Side-chain changes in a nanobody against a bacterial four helix bundle protein

The target, a bacterial four helix bundle protein: MKINKLEDIEAWQRARKLVQEIYRITARDGFSKDFGLRDQIRRAAVSIMSSIAEGFGRRSNREFANFLNYSHGSTAEVQSHFYVALDQSYIEKKTFNSLYKQCDEISRMVLSLSKYLRKK

The starting binder, a nanobody: QVQLQESGGGLVQPGGSLRLSCAASGDISKFLLSGWYRQSPGKQRELVATIFSNGRTFHVYSVKGRFTISRENAKNAWYLQMNSLKPEDTGVYYCHAWRIGSPDSWGQGTQVTVSS

Here is the predicted structure of the unmutated complex.
């Protein structure tokens, strides 16, 4: 199976949308003033996109699968930061649930593709 | 609205090198994606390379090992070093960028021709 373009990767498209949302919410109210958390979550979110892209640029299915696992790890890091944002009341529970679910969807996509790439 | 302008295209023999530059009219530190696309005659525009704000890069397989993207925030510019050029690299090269809250930005294109 060949994905011909980076833009054809659904997980990458979903990650781009998630990054847009994270930058929007971290620019609001008290969240924008917590420089440490804001910068960490933004950096982790961009890493989701960049890890998928770097893996796609690799020749080896094993290397691509490895970068997809890194992307899953970055997604989990973003989810961990959402808990901190929720506990600090930077985001509402409804927003937390929506963003957490988007991360779960991205994780399922990258892990499924990673598993496929590792099959003989 | 940030404006992008390419330079460095031209005619080169196979095996030769060119360095493309993309100059932006404003601060590029907010660009999450900066990159290069190309369009060969009769074909769709396709991504060649991207550099992300975190410094990671992507190159399509056909150019990996031959092309290198780089970015200098202080100069509001990014570059494509193209080595070991092949006739199939011929096309119009467009710089591309994206930042939150704006549509994707495109340059006007610069012709790269690789022929004997």

The site is mostly helical. It includes the target's nonpolar and aromatic Leu6, Trp12, Val19, Tyr23, Val46, Met49, Ala53 and Phe56, alongside the polar or charged Glu7, Arg16, Gln20, Ser47, Ser50, Ser51 and Glu54. All structures and changes in binding described here come from computation, and none has been measured. Residues are numbered sequentially along each chain, without an antibody numbering scheme. Each design is made from the current lead and compared with it, beginning with the starting binder.

Phe52→Ser, in the binder's CDR2, is predicted to weaken binding. The phenylalanine rests against target Met49, Ser50 and Ala53, while the serine design cannot be placed reliably on the target. A small polar side chain probably leaves this largely nonpolar patch uncovered.

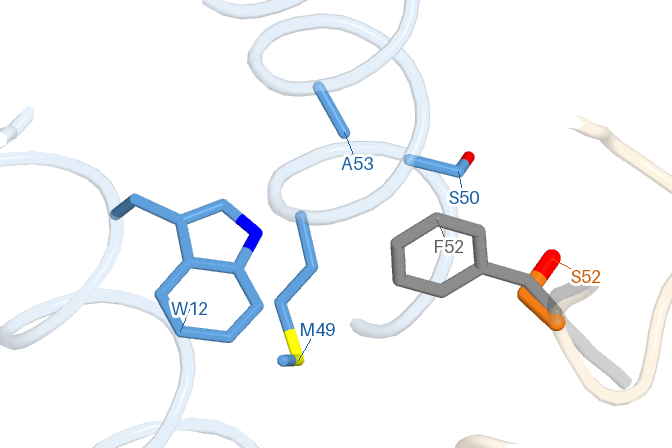
Phe52→Ser laid onto the earlier pose near target Trp12, Met49, Ser50 and Ala53, with the old side chain gray, the new one orange and target residues blue. Here and below, any dashes link polar atoms that lie close in one sampled model; some don't hold up in repeat predictions, and the text doesn't count them.

With Ser53→Phe, also in CDR2, the modelled interaction gets weaker. The serine only grazes target Val46, and the position of the changed binder is uncertain. There may be too little room for a ring here.

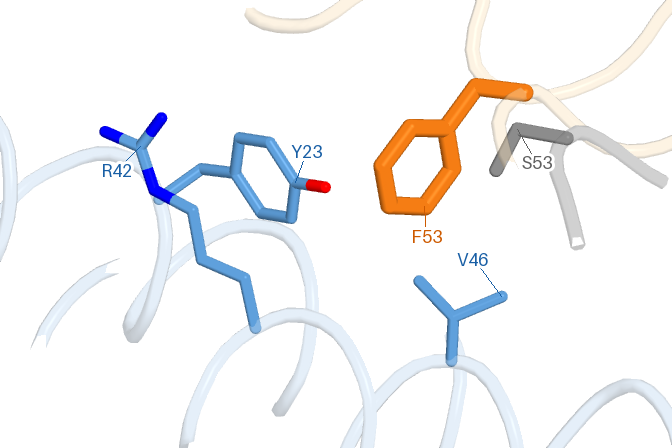
Ser53→Phe beside target Tyr23, Arg42 and Val46.

Next along the loop, Asn54→Gly reduces predicted binding. The asparagine lies against target Val46 and hydrogen bonds to Ser50. No dependable pose emerges with glycine, which has no side chain to do either job and may also loosen the loop.

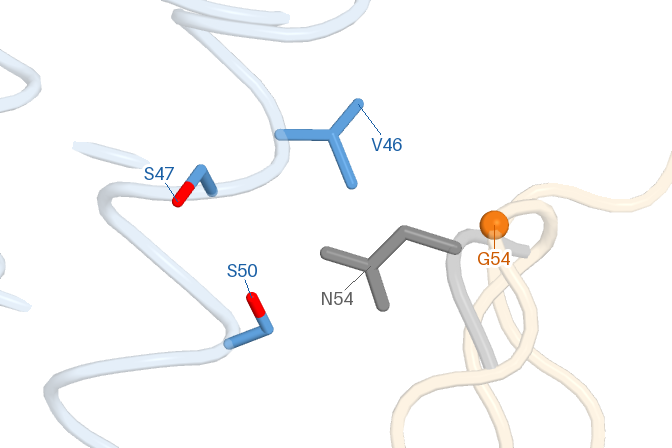
Asn54→Gly with target Val46, Ser47 and Ser50.

Asn54→Asp is predicted to boost binding greatly. Aspartate, similar in shape, keeps the contact with target Val46 and the hydrogen bond to Ser50. Nearby, binder Arg56 gains a hydrogen bond to target Ser47 and packs against Glu54, while binder Tyr61 loses its hydrogen bond to target Arg59. The carboxylate may accept a hydrogen bond better than the amide, or help position Arg56. This design becomes the current lead.

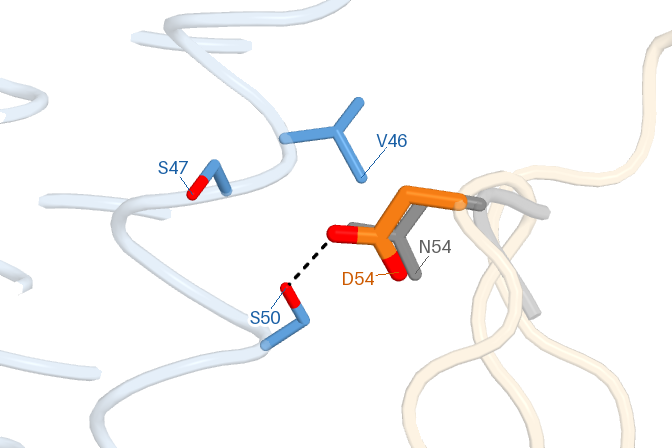
Asn54→Asp with target Val46, Ser47 and Ser50.

The Ser53→Arg design is expected to be a much weaker binder. In place of serine's marginal contact with target Val46 comes a long, charged side chain, and the resulting complex is too uncertain to interpret. Bulk is a plausible cause, as with phenylalanine.

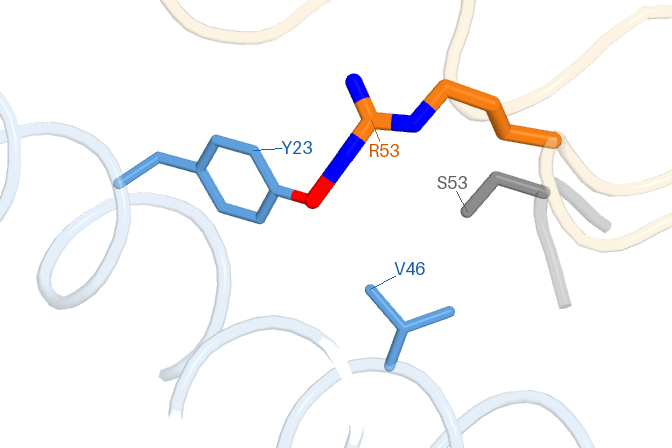
Ser53→Arg near target Tyr23 and Val46.

Arg56→His, in CDR2, sharply diminishes predicted binding. The arginine hydrogen bonds to target Ser47, Ser50 and Ser51, lies against Tyr70 and forms a salt bridge with Glu54. The histidine design has no trustworthy pose. Being shorter and mostly neutral, histidine is unlikely to reproduce this network.

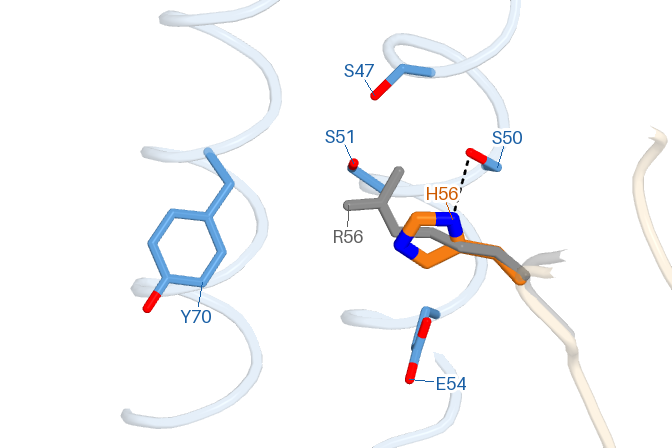
Arg56→His among target Ser47, Ser50, Ser51, Glu54 and Tyr70.

In CDR1, Leu32→Ile makes the modelled interaction much stronger. Both isomers pack against target Tyr23 and Val46, so the contacts alone do not explain the gain. Isoleucine branches closer to the backbone, which might fit this hydrophobic surface more snugly or steady the loop. The current lead now carries Ile32 and Asp54.

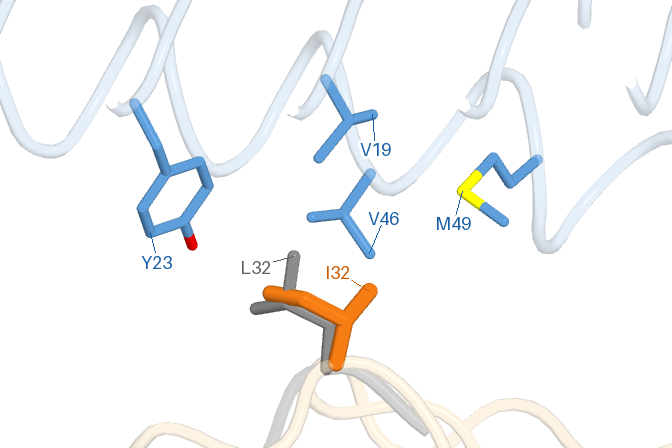
Leu32→Ile with target Val19, Tyr23, Val46 and Met49.

Arg56→Gln is predicted to weaken binding substantially. In the current lead, the arginine packs against target Ser50 and Tyr70, hydrogen bonds to Ser51 and pairs with Glu54. With glutamine the binder's placement is unclear. An amide can donate hydrogen bonds but cannot form a salt bridge, suggesting that polarity alone is insufficient.

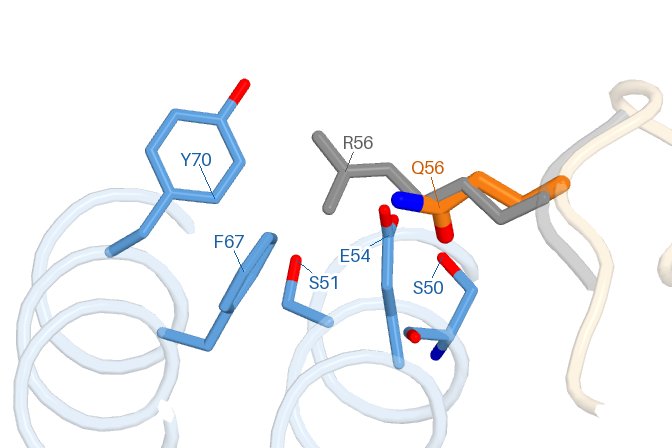
Arg56→Gln laid onto the earlier pose, with target Ser50, Ser51, Glu54, Phe67 and Tyr70.

With Phe52→Leu, predicted binding is greatly reduced. Leucine still meets target Met49 and Ser50 and picks up Val46, but loses the ring's contacts with Trp12 and Ala53. Target Met49 also gains binder Leu33 as a neighbour and loses binder Trp98. Taken with the serine result, this suggests that the patch needs the broad, flat ring as well as hydrophobicity.

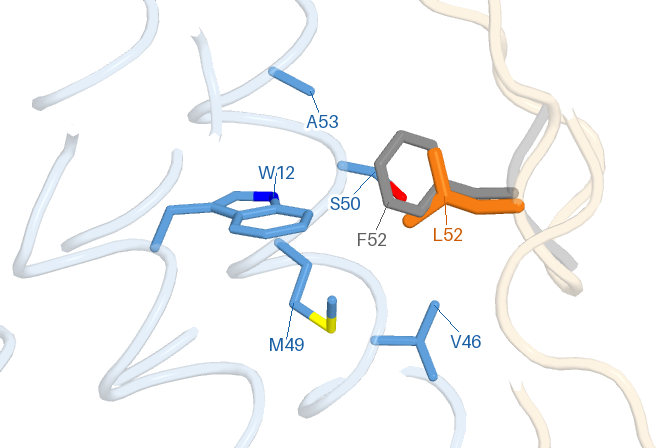
Phe52→Leu with target Trp12, Val46, Met49, Ser50 and Ala53.

Leu33→Ala, in CDR1, gives a weaker modelled interaction. Leucine leans on target Trp12, whereas alanine makes no lasting contact with the target. A methyl group is probably too short to reach the indole ring.

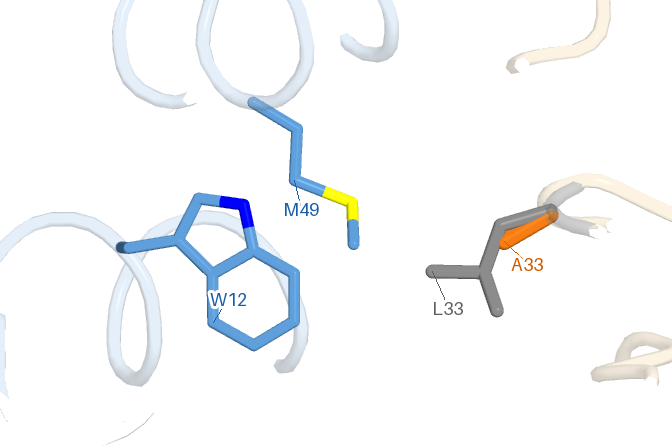
Leu33→Ala near target Trp12 and Met49.

Arg56→Thr is expected to make a far weaker binder. Threonine packs against target Ser50 and Glu54, but the salt bridge, the hydrogen bond to Ser51 and the Tyr70 contact disappear. Binder Trp98 also loses target Met49. Like histidine and glutamine, threonine lacks arginine's reach and dependable positive charge, and both may matter.

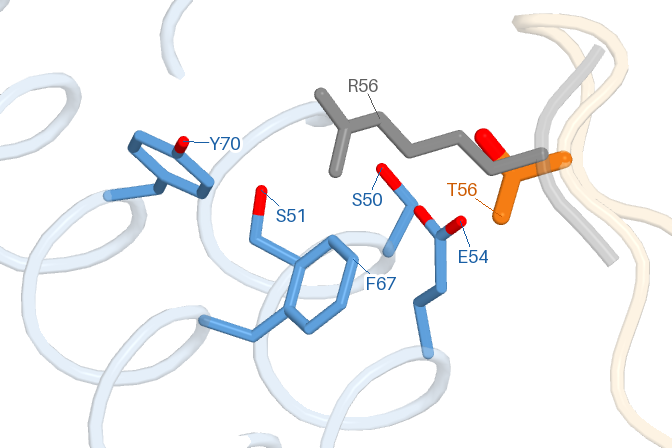
Arg56→Thr with target Ser50, Ser51, Glu54, Phe67 and Tyr70.

In CDR3, Ile100→Met is predicted to diminish binding. Methionine touches the same target residues as isoleucine, Val19, Gln20 and Tyr23, so the contacts offer no clear reason. Its more flexible chain may cost more to hold in place.

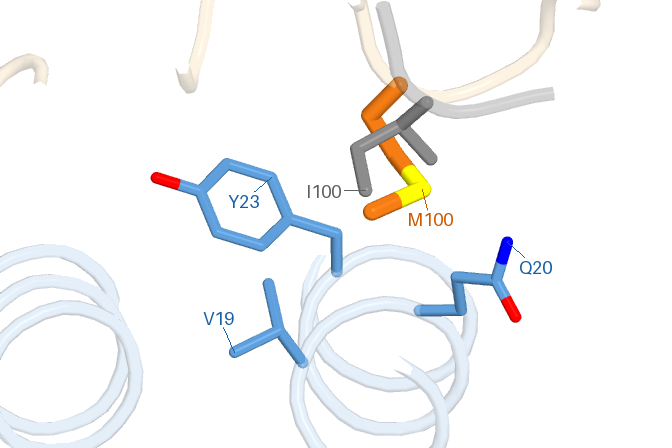
Ile100→Met against target Val19, Gln20 and Tyr23.

The modelled interaction gets weaker with Trp98→Phe, also in CDR3. Tryptophan spans target Arg16, Gln20 and Met49, while phenylalanine keeps Arg16 and Gln20 but no longer reaches Met49. The smaller ring probably buries less surface overall.

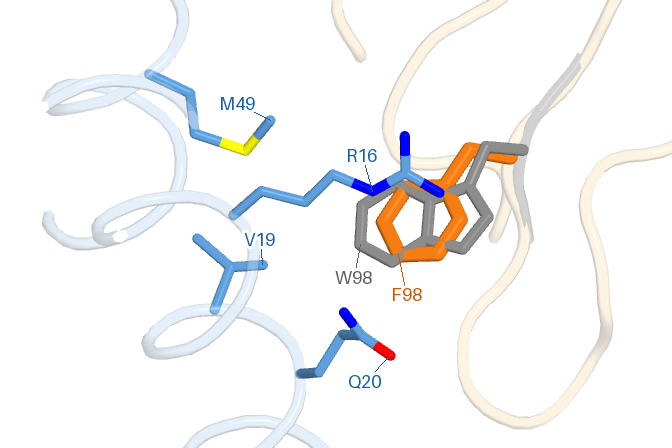
Trp98→Phe with target Arg16, Val19, Gln20 and Met49.

Leu33→Asn reduces predicted binding. Asparagine is close to leucine in size, yet it does not sustain the contact with target Trp12 or form another. Together with alanine, it suggests that this position needs both length and nonpolar character.

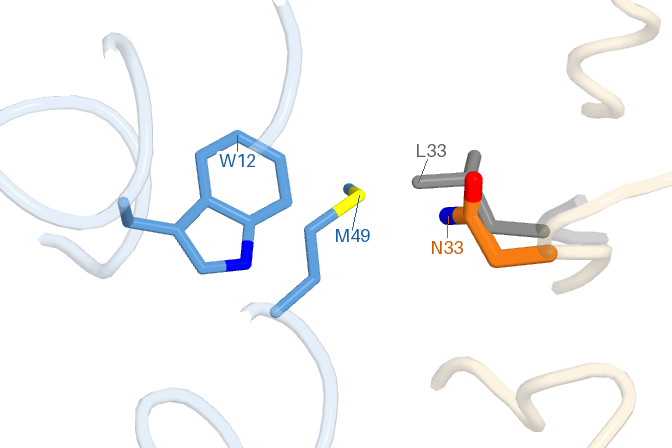
Leu33→Asn near target Trp12 and Met49.

Ser53→Pro leaves predicted binding essentially unchanged. Proline packs against target Val46, which serine only brushes, but binder Asp54 loses its own contact with Val46 and binder Trp98 loses target Met49. These shifts may cancel out. A compact residue appears to be tolerated, and the current lead keeps its serine.

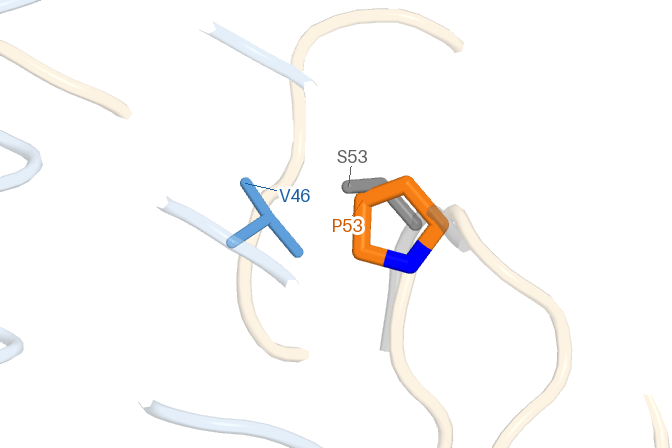
Ser53→Pro beside target Val46.

The Ser53→Tyr design is expected to be a much weaker binder. Serine sits at the fringe of target Val46, and with tyrosine no reliable arrangement of the complex is found. The results for phenylalanine, arginine and tyrosine, set against proline, point to a limit on size.

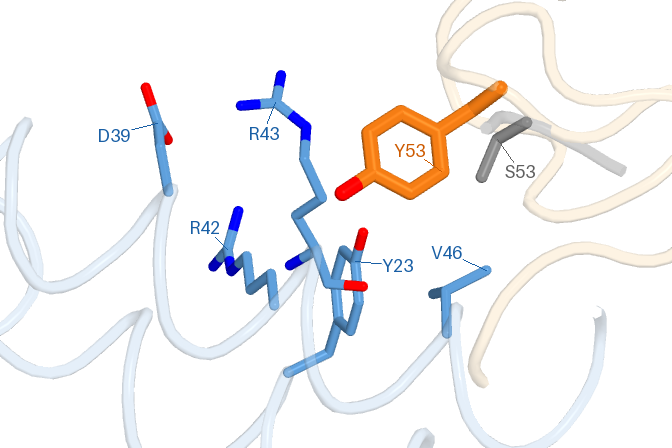
Ser53→Tyr with target Tyr23, Asp39, Arg42, Arg43 and Val46.

With Thr57→Arg, in CDR2, predicted binding stays about the same. Both side chains make only glancing contact with target Glu54, and the arginine forms no salt bridge. A positive charge near an acidic residue seems to add little unless it is positioned to pair with it. The change is not kept.

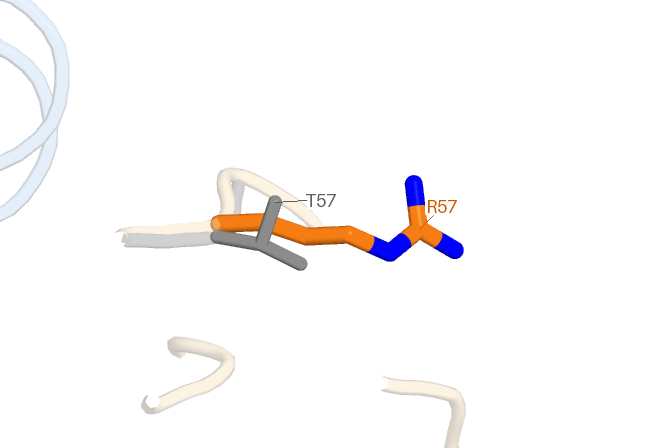
Thr57→Arg, with no target residue close enough to be drawn.

Ile100→Pro is predicted to strengthen binding. Proline keeps the packing against target Gln20 and Tyr23 but gives up Val19, which binder Trp98 now touches while losing Met49. Since flexible methionine does worse here and rigid proline better, the gain may come from holding CDR3 in a suitable shape. This design becomes the current lead.

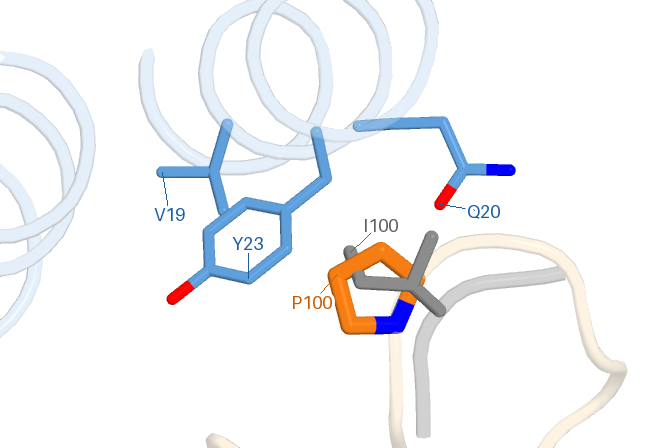
Ile100→Pro with target Val19, Gln20 and Tyr23.

The best design overall combines Leu32→Ile, Asn54→Asp and Ile100→Pro. It has a confidently modelled interface and is expected to be a much stronger binder than the starting nanobody.

Its sequence: QVQLQESGGGLVQPGGSLRLSCAASGDISKFILSGWYRQSPGKQRELVATIFSDGRTFHVYSVKGRFTISRENAKNAWYLQMNSLKPEDTGVYYCHAWRPGSPDSWGQGTQVTVSS

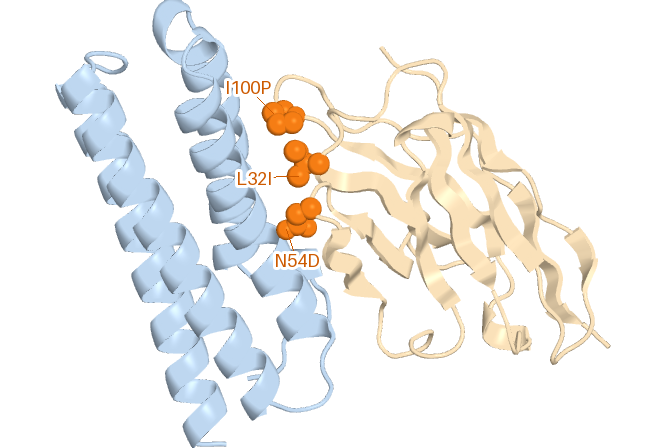
The final complex, with the target pale blue, the binder pale orange and the side chains that differ from the start as orange spheres.

Against this target, the predictions favor close nonpolar packing next to a precise polar network. In CDR1, binder position 32 does better with isoleucine than leucine against target Tyr23 and Val46, and position 33 needs a hydrophobic side chain long enough to reach Trp12. In CDR2, position 52 wants its phenylalanine ring over target Trp12, Met49, Ser50 and Ala53. Position 54 favors aspartate, hydrogen bonded to target Ser50, and position 56 favors arginine, which engages the target's serines and Glu54. In CDR3, the large ring of Trp98 and the rigid Pro100 together cover target Arg16, Val19, Gln20 and Tyr23.

Other modelled contacts remain untested by any change. These include binder Phe58 against target Leu6, Ala53, Phe56 and Gly57, the hydrogen bond from binder Tyr37 to target Glu7, and the salt bridge from binder Asp104 to target Arg16.

The predictions argue against shrinking the aromatics at binder positions 52 and 98, putting a short or polar residue at 33, removing the side chain at 54, replacing Arg56 with a shorter neutral residue, or using flexible methionine at 100. Position 53 is best kept small, and a positive charge at 57 brings no predicted benefit.